# Designing a minibinder for uroporphyrinogen-III C-methyltransferase

The target is uroporphyrinogen-III C-methyltransferase from Vibrionaceae.

Target sequence: MTNHTSLNSGFVSLVGAGPGDPDLLTVKGHRVIQQADVVVYDRLVSAEILALANENAEMVYVGKKLDYHCVPQDQINQILVDKAQAGKRVVRL

Starting binder: DDGDGDRNVTIDVPRDGKPAVYRIDLEGLAKNSVLEITIEGETEELDMPDGRPIEVYIYVKPTRDTTIDIRVKNAPDVTITVTRLPPAPQ

The predicted pose of the binder on its target:
Amino acid sequence: MTNHTSLNSGFVSLVGAGPGDPDLLTVKGHRVIQQADVVVYDRLVSAEILALANENAEMVYVGKKLDYHCVPQDQINQILVDKAQAGKRVVRL
Amino acid sequence: DDGDGDRNVTIDVPRDGKPAVYRIDLEGLAKNSVLEITIEGETEELDMPDGRPIEVYIYVKPTRDTTIDIRVKNAPDVTITVTRLPPAPQ
């Protein structure tokens, strides 16, 4: 019963992109970021990785410098699901 | 103090409120705009090097009165829209 891709025309991809060198991305990870309609990221994602997003991508910031006000993971998941259900190709960095 | 080119929005969150997420929509940013978010005296800056619109989500679990101050620098034409999202419904 497992569905790995949604299913209502949109989907979510998870790409590991913490404070790292963009040269450490896989070719597939790089492509996923470039093709995304929505890029969801936090404070740990470098500007160099964010620059890989296409010019039309919607940028969604969910992080804070201090954890006191970081959006809980369940609520981040709801944001991801809502965007995908609207038919968007979503990447969570 | 409204003549220095910055745009400001302040949100007061009382301590007796339920946990909430605030969505801030920023449109009309310039290539070199900077977003500052200050909560309880702690400021975080976000660079927006290409000036595209951004959605920012901030979680608040008020154990005391909390003020969220949003300042956008280098964005004379910015539109700032704040939406308070309730806790996830049942």

All structures and binding effects here are computed predictions, not laboratory measurements.

## 1. I54M

Problem: Binder I54, in strand 5, rests against target M59. What does a flexible methionine do here?

Solution: The mutant ranks about level, so the starting design remains the baseline. M54 reaches target Y61 as well as M59, with no evident benefit.

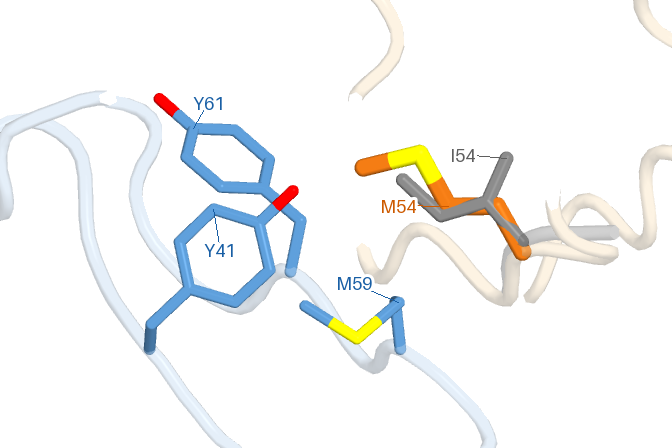
I54M near target Y41, M59 and Y61, with the old side chain gray, the new one orange and target residues blue. Throughout, dashed lines are the polar contacts of just the one model drawn; the text follows the consensus of the predictions, so the two can differ.

## 2. E55P

Problem: Binder E55, in strand 5, makes backbone hydrogen bonds with target M59 and Y61 and a salt bridge with target K83. How does proline fare?

Solution: It ranks far lower, with no reliable placement on the target. Proline lacks a backbone NH, so it probably disrupts the pairing between strands.

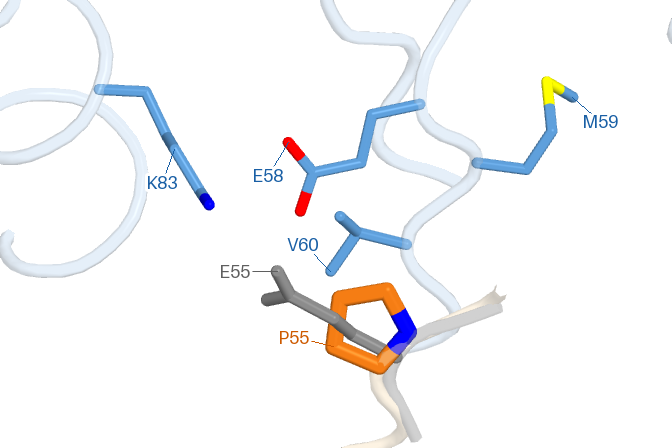
E55P beside target E58, M59, V60 and K83.

## 3. E44Y, R52M

Problem: Binder E44, in strand 4, bonds to target Y61, K64 and K65, while loop residue R52 hydrogen-bonds to the backbone of target N54 and A57. What if both lose their charge?

Solution: The modelled interaction gets much weaker, and the binding arrangement is uncertain. Lost polar contacts at either position could be responsible.

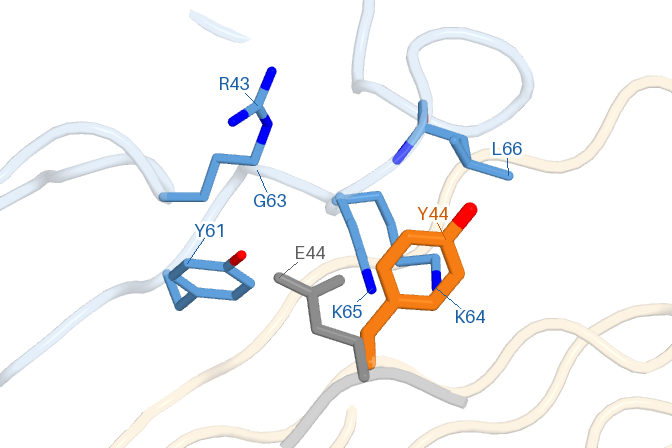
E44Y laid onto the earlier pose, near target Y61, K64 and K65.

## 4. V60L

Problem: Binder V60, in strand 5, only grazes target H69. Does a larger leucine matter?

Solution: The substitution is predicted to be harmless, but is not kept. Leucine remains just as peripheral.

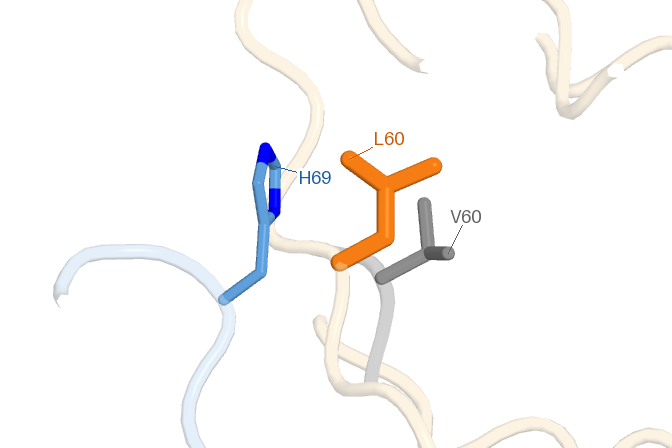
V60L beside target H69.

## 5. V9A, L85R

Problem: Binder V9 and L85, in strands 1 and 7, have no lasting target contact. What follows from shrinking one and charging the other?

Solution: This mutant ranks higher and becomes the baseline. R85 forms a salt bridge with target D82, a plausible source of the gain, although V9A may contribute.

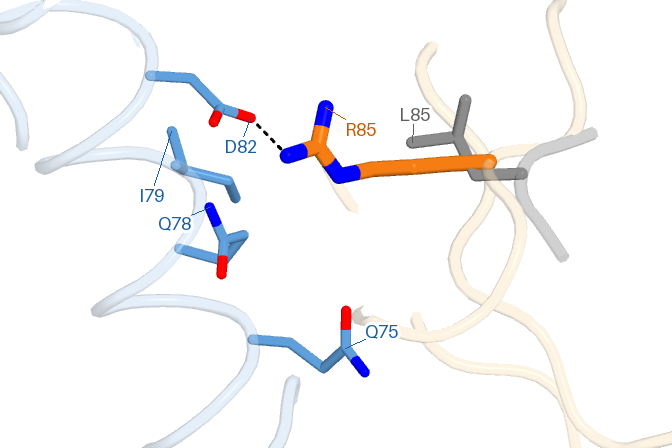
L85R near target Q75, Q78, I79 and D82.

## 6. I39L, D50E, Y57H, R85K

Problem: Binder I39 touches target H69, D50 has no steady partner, Y57 lies against target V60, V62 and I79, and R85 pairs with target D82. How do these replacements compare?

Solution: They come out far behind in the prediction, without a dependable pose. A smaller, more polar histidine may suit the hydrophobic patch poorly, but its effect is not isolated.

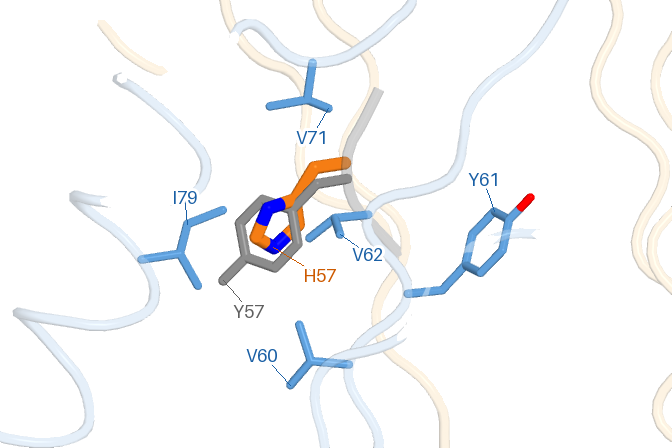
Y57H laid onto the earlier pose, near target V60, V62 and I79.

## 7. R52A

Problem: Binder R52 hydrogen-bonds to the backbone of target N54 and leans on target M59. What does trimming it to alanine do?

Solution: It is predicted to weaken binding. Alanine holds neither contact, suggesting that arginine's reach and hydrogen-bond donors are useful here.

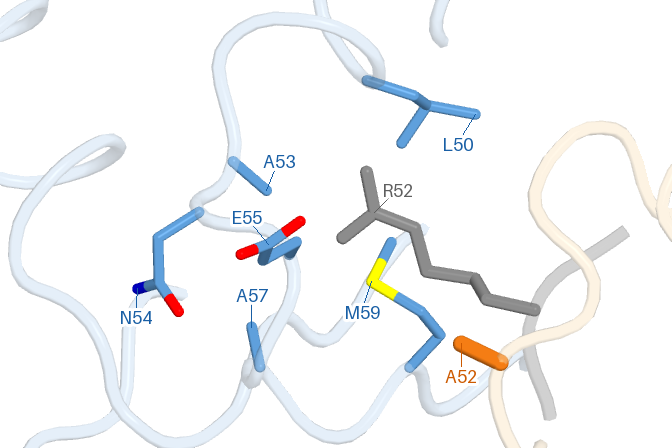
R52A near target N54, A57 and M59.

## 8. E44D, A88P

Problem: Binder E44 now bonds to target R43 and Y61, while loop residue A88 brushes target Q75 and Q78. What comes of a shorter acid and a proline?

Solution: The ranking is essentially unchanged, and the baseline stays. D44 trades those bonds for contact with target K65, and P88 has no steady partner.

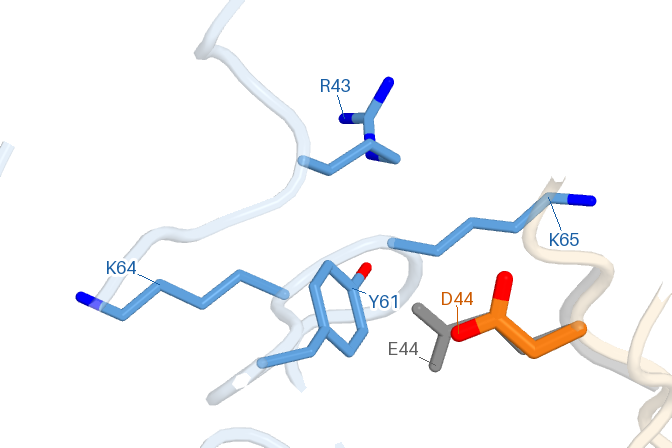
E44D among target R43, Y61, K64 and K65.

## 9. I39T, E42Y, E44P, V56E

Problem: Binder I39 touches target H69, E42 lacks a steady partner, E44 bonds to target R43 and Y61, and V56 also meets that tyrosine. What happens when all four change?

Solution: The mutant ranks far lower and cannot be placed reliably. Proline may distort strand 4, or E56 may bury a charge against target Y61.

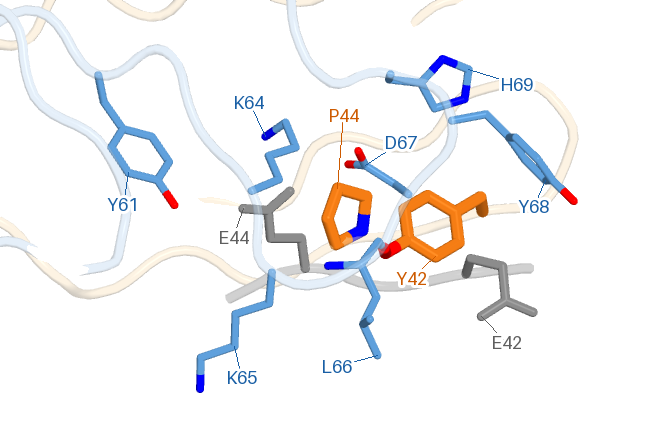
E44P and E42Y near target Y61, K64, K65 and L66.

## 10. E44D, M48N, A75S, P87A

Problem: Binder E44 bonds to target R43 and Y61, P87 skims target Q75, and M48 and A75 make no lasting contact. How does aspartate fare in this company?

Solution: The mutant comes out ahead in the prediction, and all four substitutions carry forward. D44 forms a salt bridge with target K64 and hydrogen-bonds to target Y61 and the K65 backbone. Binder E40 also engages target Y68. These contacts may help, but E44D brought no gain in mutant 8, so it cannot take sole credit.

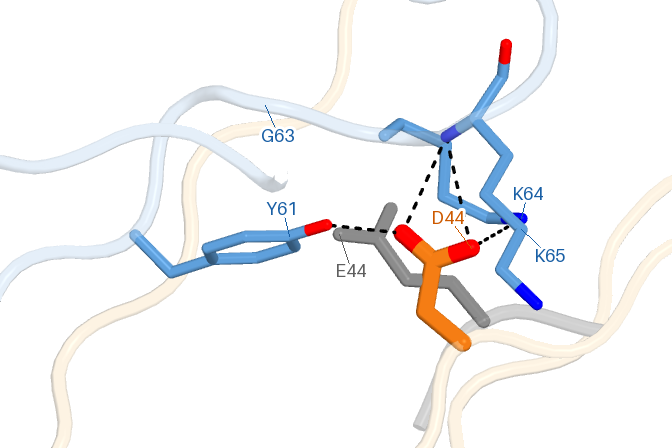
E44D near target Y61, K64 and K65, with the old binder laid onto the new pose.

## 11. E40Q, E42D, E55S, V56T

Problem: Binder E40 contacts target Y68, E42 meets target K64 and L66, E55 reaches target V60 and K83, and V56 touches target Y61. What does this polar set do?

Solution: It is predicted to weaken binding greatly. S55 keeps its backbone pairing but loses target V60 and K83, suggesting that the side chain matters too. Contacts also fade at binder positions 40 and 42, so blame may be shared.

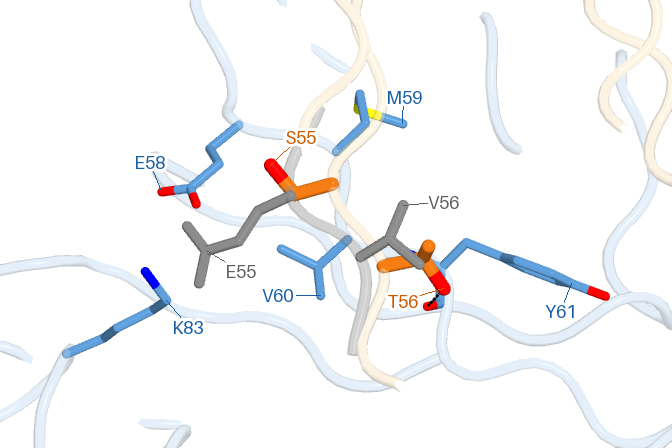
E55S and V56T beside target M59, V60, Y61 and K83.

## 12. I37V, D44E, V56I, V60P

Problem: Binder I37 and V60 graze target K64 and H69 respectively, D44 bonds to target Y61, K64 and K65, and V56 meets target Y61. What about three conservative substitutions and a proline?

Solution: The modelled interaction gets far weaker. E44 keeps its hydrogen bonds but loses the salt bridge to target K64. That loss, or proline straining strand 5, could contribute.

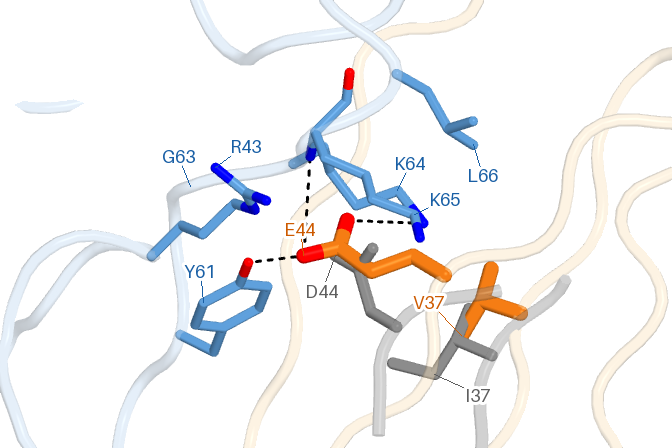
D44E and I37V near target R43, Y61, K64 and K65.

## 13. E27D, I39F, D47A, D50N

Problem: Binder I39, in strand 3, touches target H69, and D50 lies against the like-charged target E55. Binder E27 and D47 lack steady partners. How does this less acidic mutant rank?

Solution: It ranks lower. N50 keeps its contact without the charge, but F39 leaves target H69 and only skims target K64. Poorer packing may outweigh any relief from repulsion.

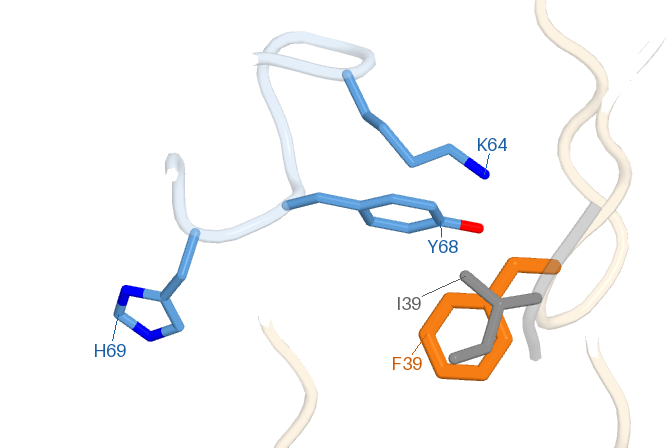
I39F near target K64, Y68 and H69.

## 14. D44L

Problem: Binder D44 hydrogen-bonds to target Y61 and K65 and pairs with the charge of target K64. What does the similarly shaped leucine do?

Solution: It is predicted to be very harmful. L44 sits against target Y61, K65 and L66 but makes no polar bonds. This lone substitution suggests that the site needs more than filling.

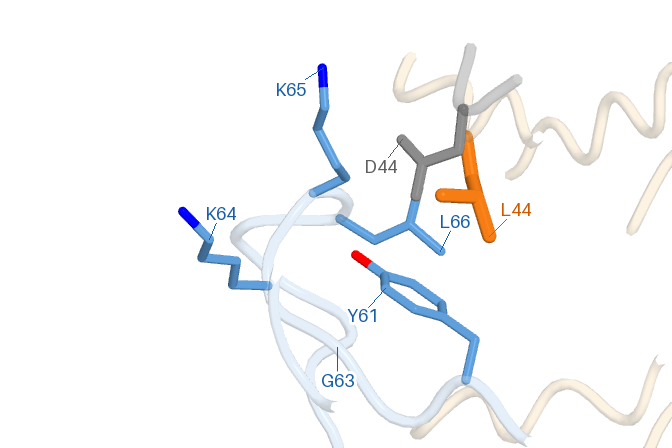
D44L among target Y61, K64, K65 and L66.

## 15. A88P

Problem: Binder A88, near the chain's end, lightly touches target Q75. What does proline do on its own?

Solution: It is predicted to strengthen binding and joins the baseline. P88 still only brushes target Q75, so its own contacts do not explain the gain. Elsewhere, binder I37 settles against target K64, and I39 moves from target H69 to L66.

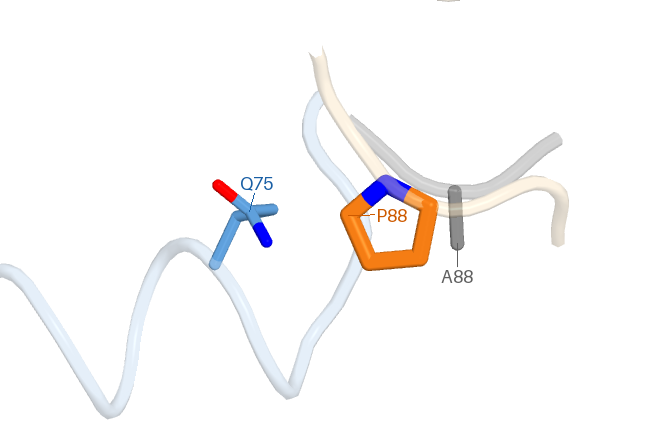
A88P beside target Q75.

## 16. E55P, Y59I

Problem: Binder E55 pairs with the backbone of target M59 and Y61, while Y59, further along strand 5, rests on target H69, V71 and P72. What follows from replacing both?

Solution: The mutant falls far behind in the prediction, with no trustworthy pose. E55P alone did the same earlier, so little can be learned about Y59I.

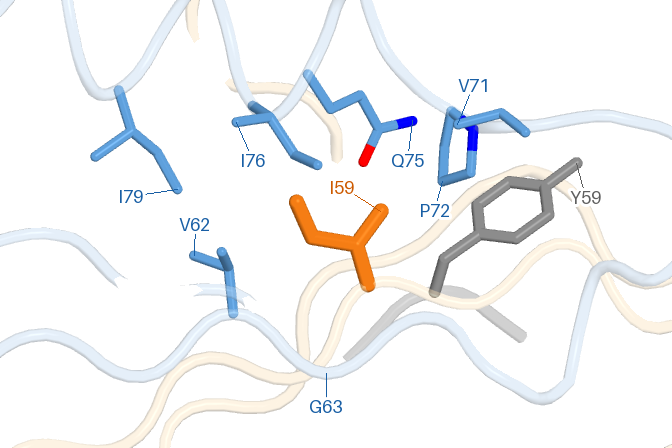
Y59I near target V62, V71, P72 and I79.

## 17. D44Y, I54T, I58L, Y59W

Problem: Binder D44 bonds to target R43, Y61 and K64. In strand 5, I54 grazes target M59, I58 meets target K64, and Y59 covers target H69, V71 and P72. How does this bulkier combination fare?

Solution: It ranks much lower. The binder shifts, and although T54 and W59 gain backbone hydrogen bonds, Y44 loses the salt bridges. Lost charge and added bulk are both plausible causes.

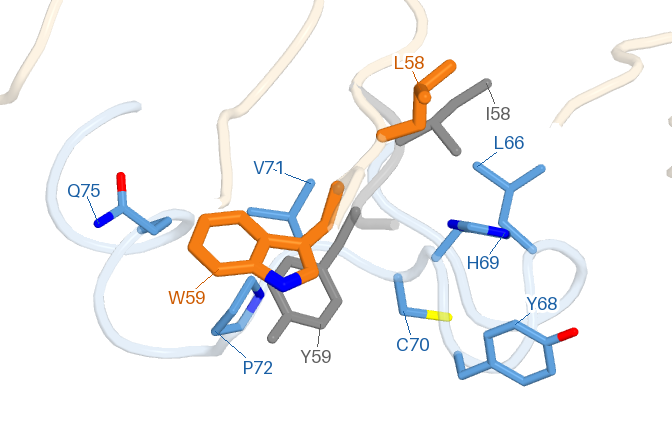
Y59W and I58L near target L66, H69, V71 and P72.

## 18. I39Y, E55Y

Problem: Binder I39 lies against target K64 and L66, and E55 forms a salt bridge with target K83. What do two tyrosines bring?

Solution: The modelled interaction weakens sharply. Y55 retains the backbone pairing but loses the salt bridge, echoing mutant 11, while Y39 loses target K64. Either loss could matter.

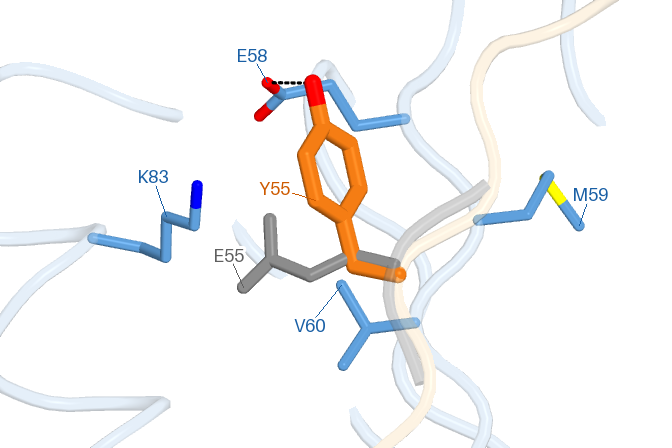
E55Y beside target E58, M59, V60 and K83.

## 19. R64M

Problem: Binder R64, in a loop, forms a salt bridge with target D67. What happens with a long but neutral methionine?

Solution: The mutant ranks far lower. M64 has no steady target contact, suggesting that the charge pair helps secure this loop.

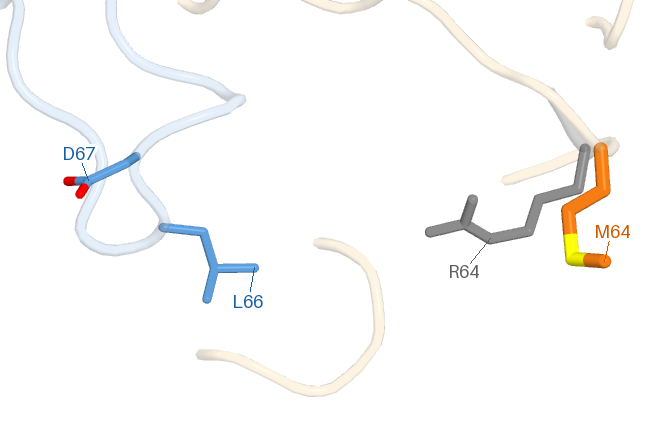
R64M near target L66 and D67.

## What this target wants from a binder

The best design is mutant 15, which ranks far higher than the start and carries V9A, E44D, M48N, A75S, L85R, P87A and A88P.

Final binder: DDGDGDRNATIDVPRDGKPAVYRIDLEGLAKNSVLEITIEGETDELDNPDGRPIEVYIYVKPTRDTTIDIRVKNSPDVTITVTRRPAPPQ

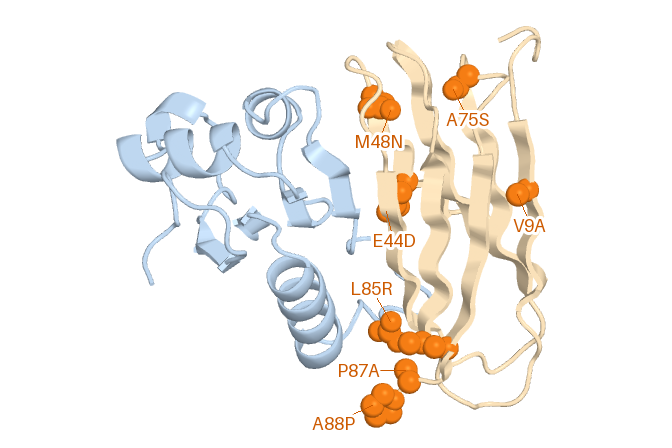
The final complex, with the target pale blue, the binder pale orange and side chains that differ from the start as orange spheres.

The predictions favor a binder strand that pairs, through positions 55 and 57, with the backbone of target M59 and Y61. Hydrophobic and aromatic side chains surround it: Y57 on target V60 and I79, Y59 on target H69, V71 and P72, V56 on target Y61, and I39 on target K64 and L66. These four were changed only in combinations, so their individual needs are less certain.

The predictions also favor complementary polar groups: an acid at 44, here aspartate, facing target R43, Y61 and K64; glutamate at 55 facing target K83; arginine at 64 facing target D67; and arginine at 52 reaching the backbone around target N54. Arginine at 85 may help, though it ends up bonded to target Q75 rather than D82. They disfavor proline in the pairing strand, hydrophobic replacements at 44 or 64, and trimming binder R52 to alanine.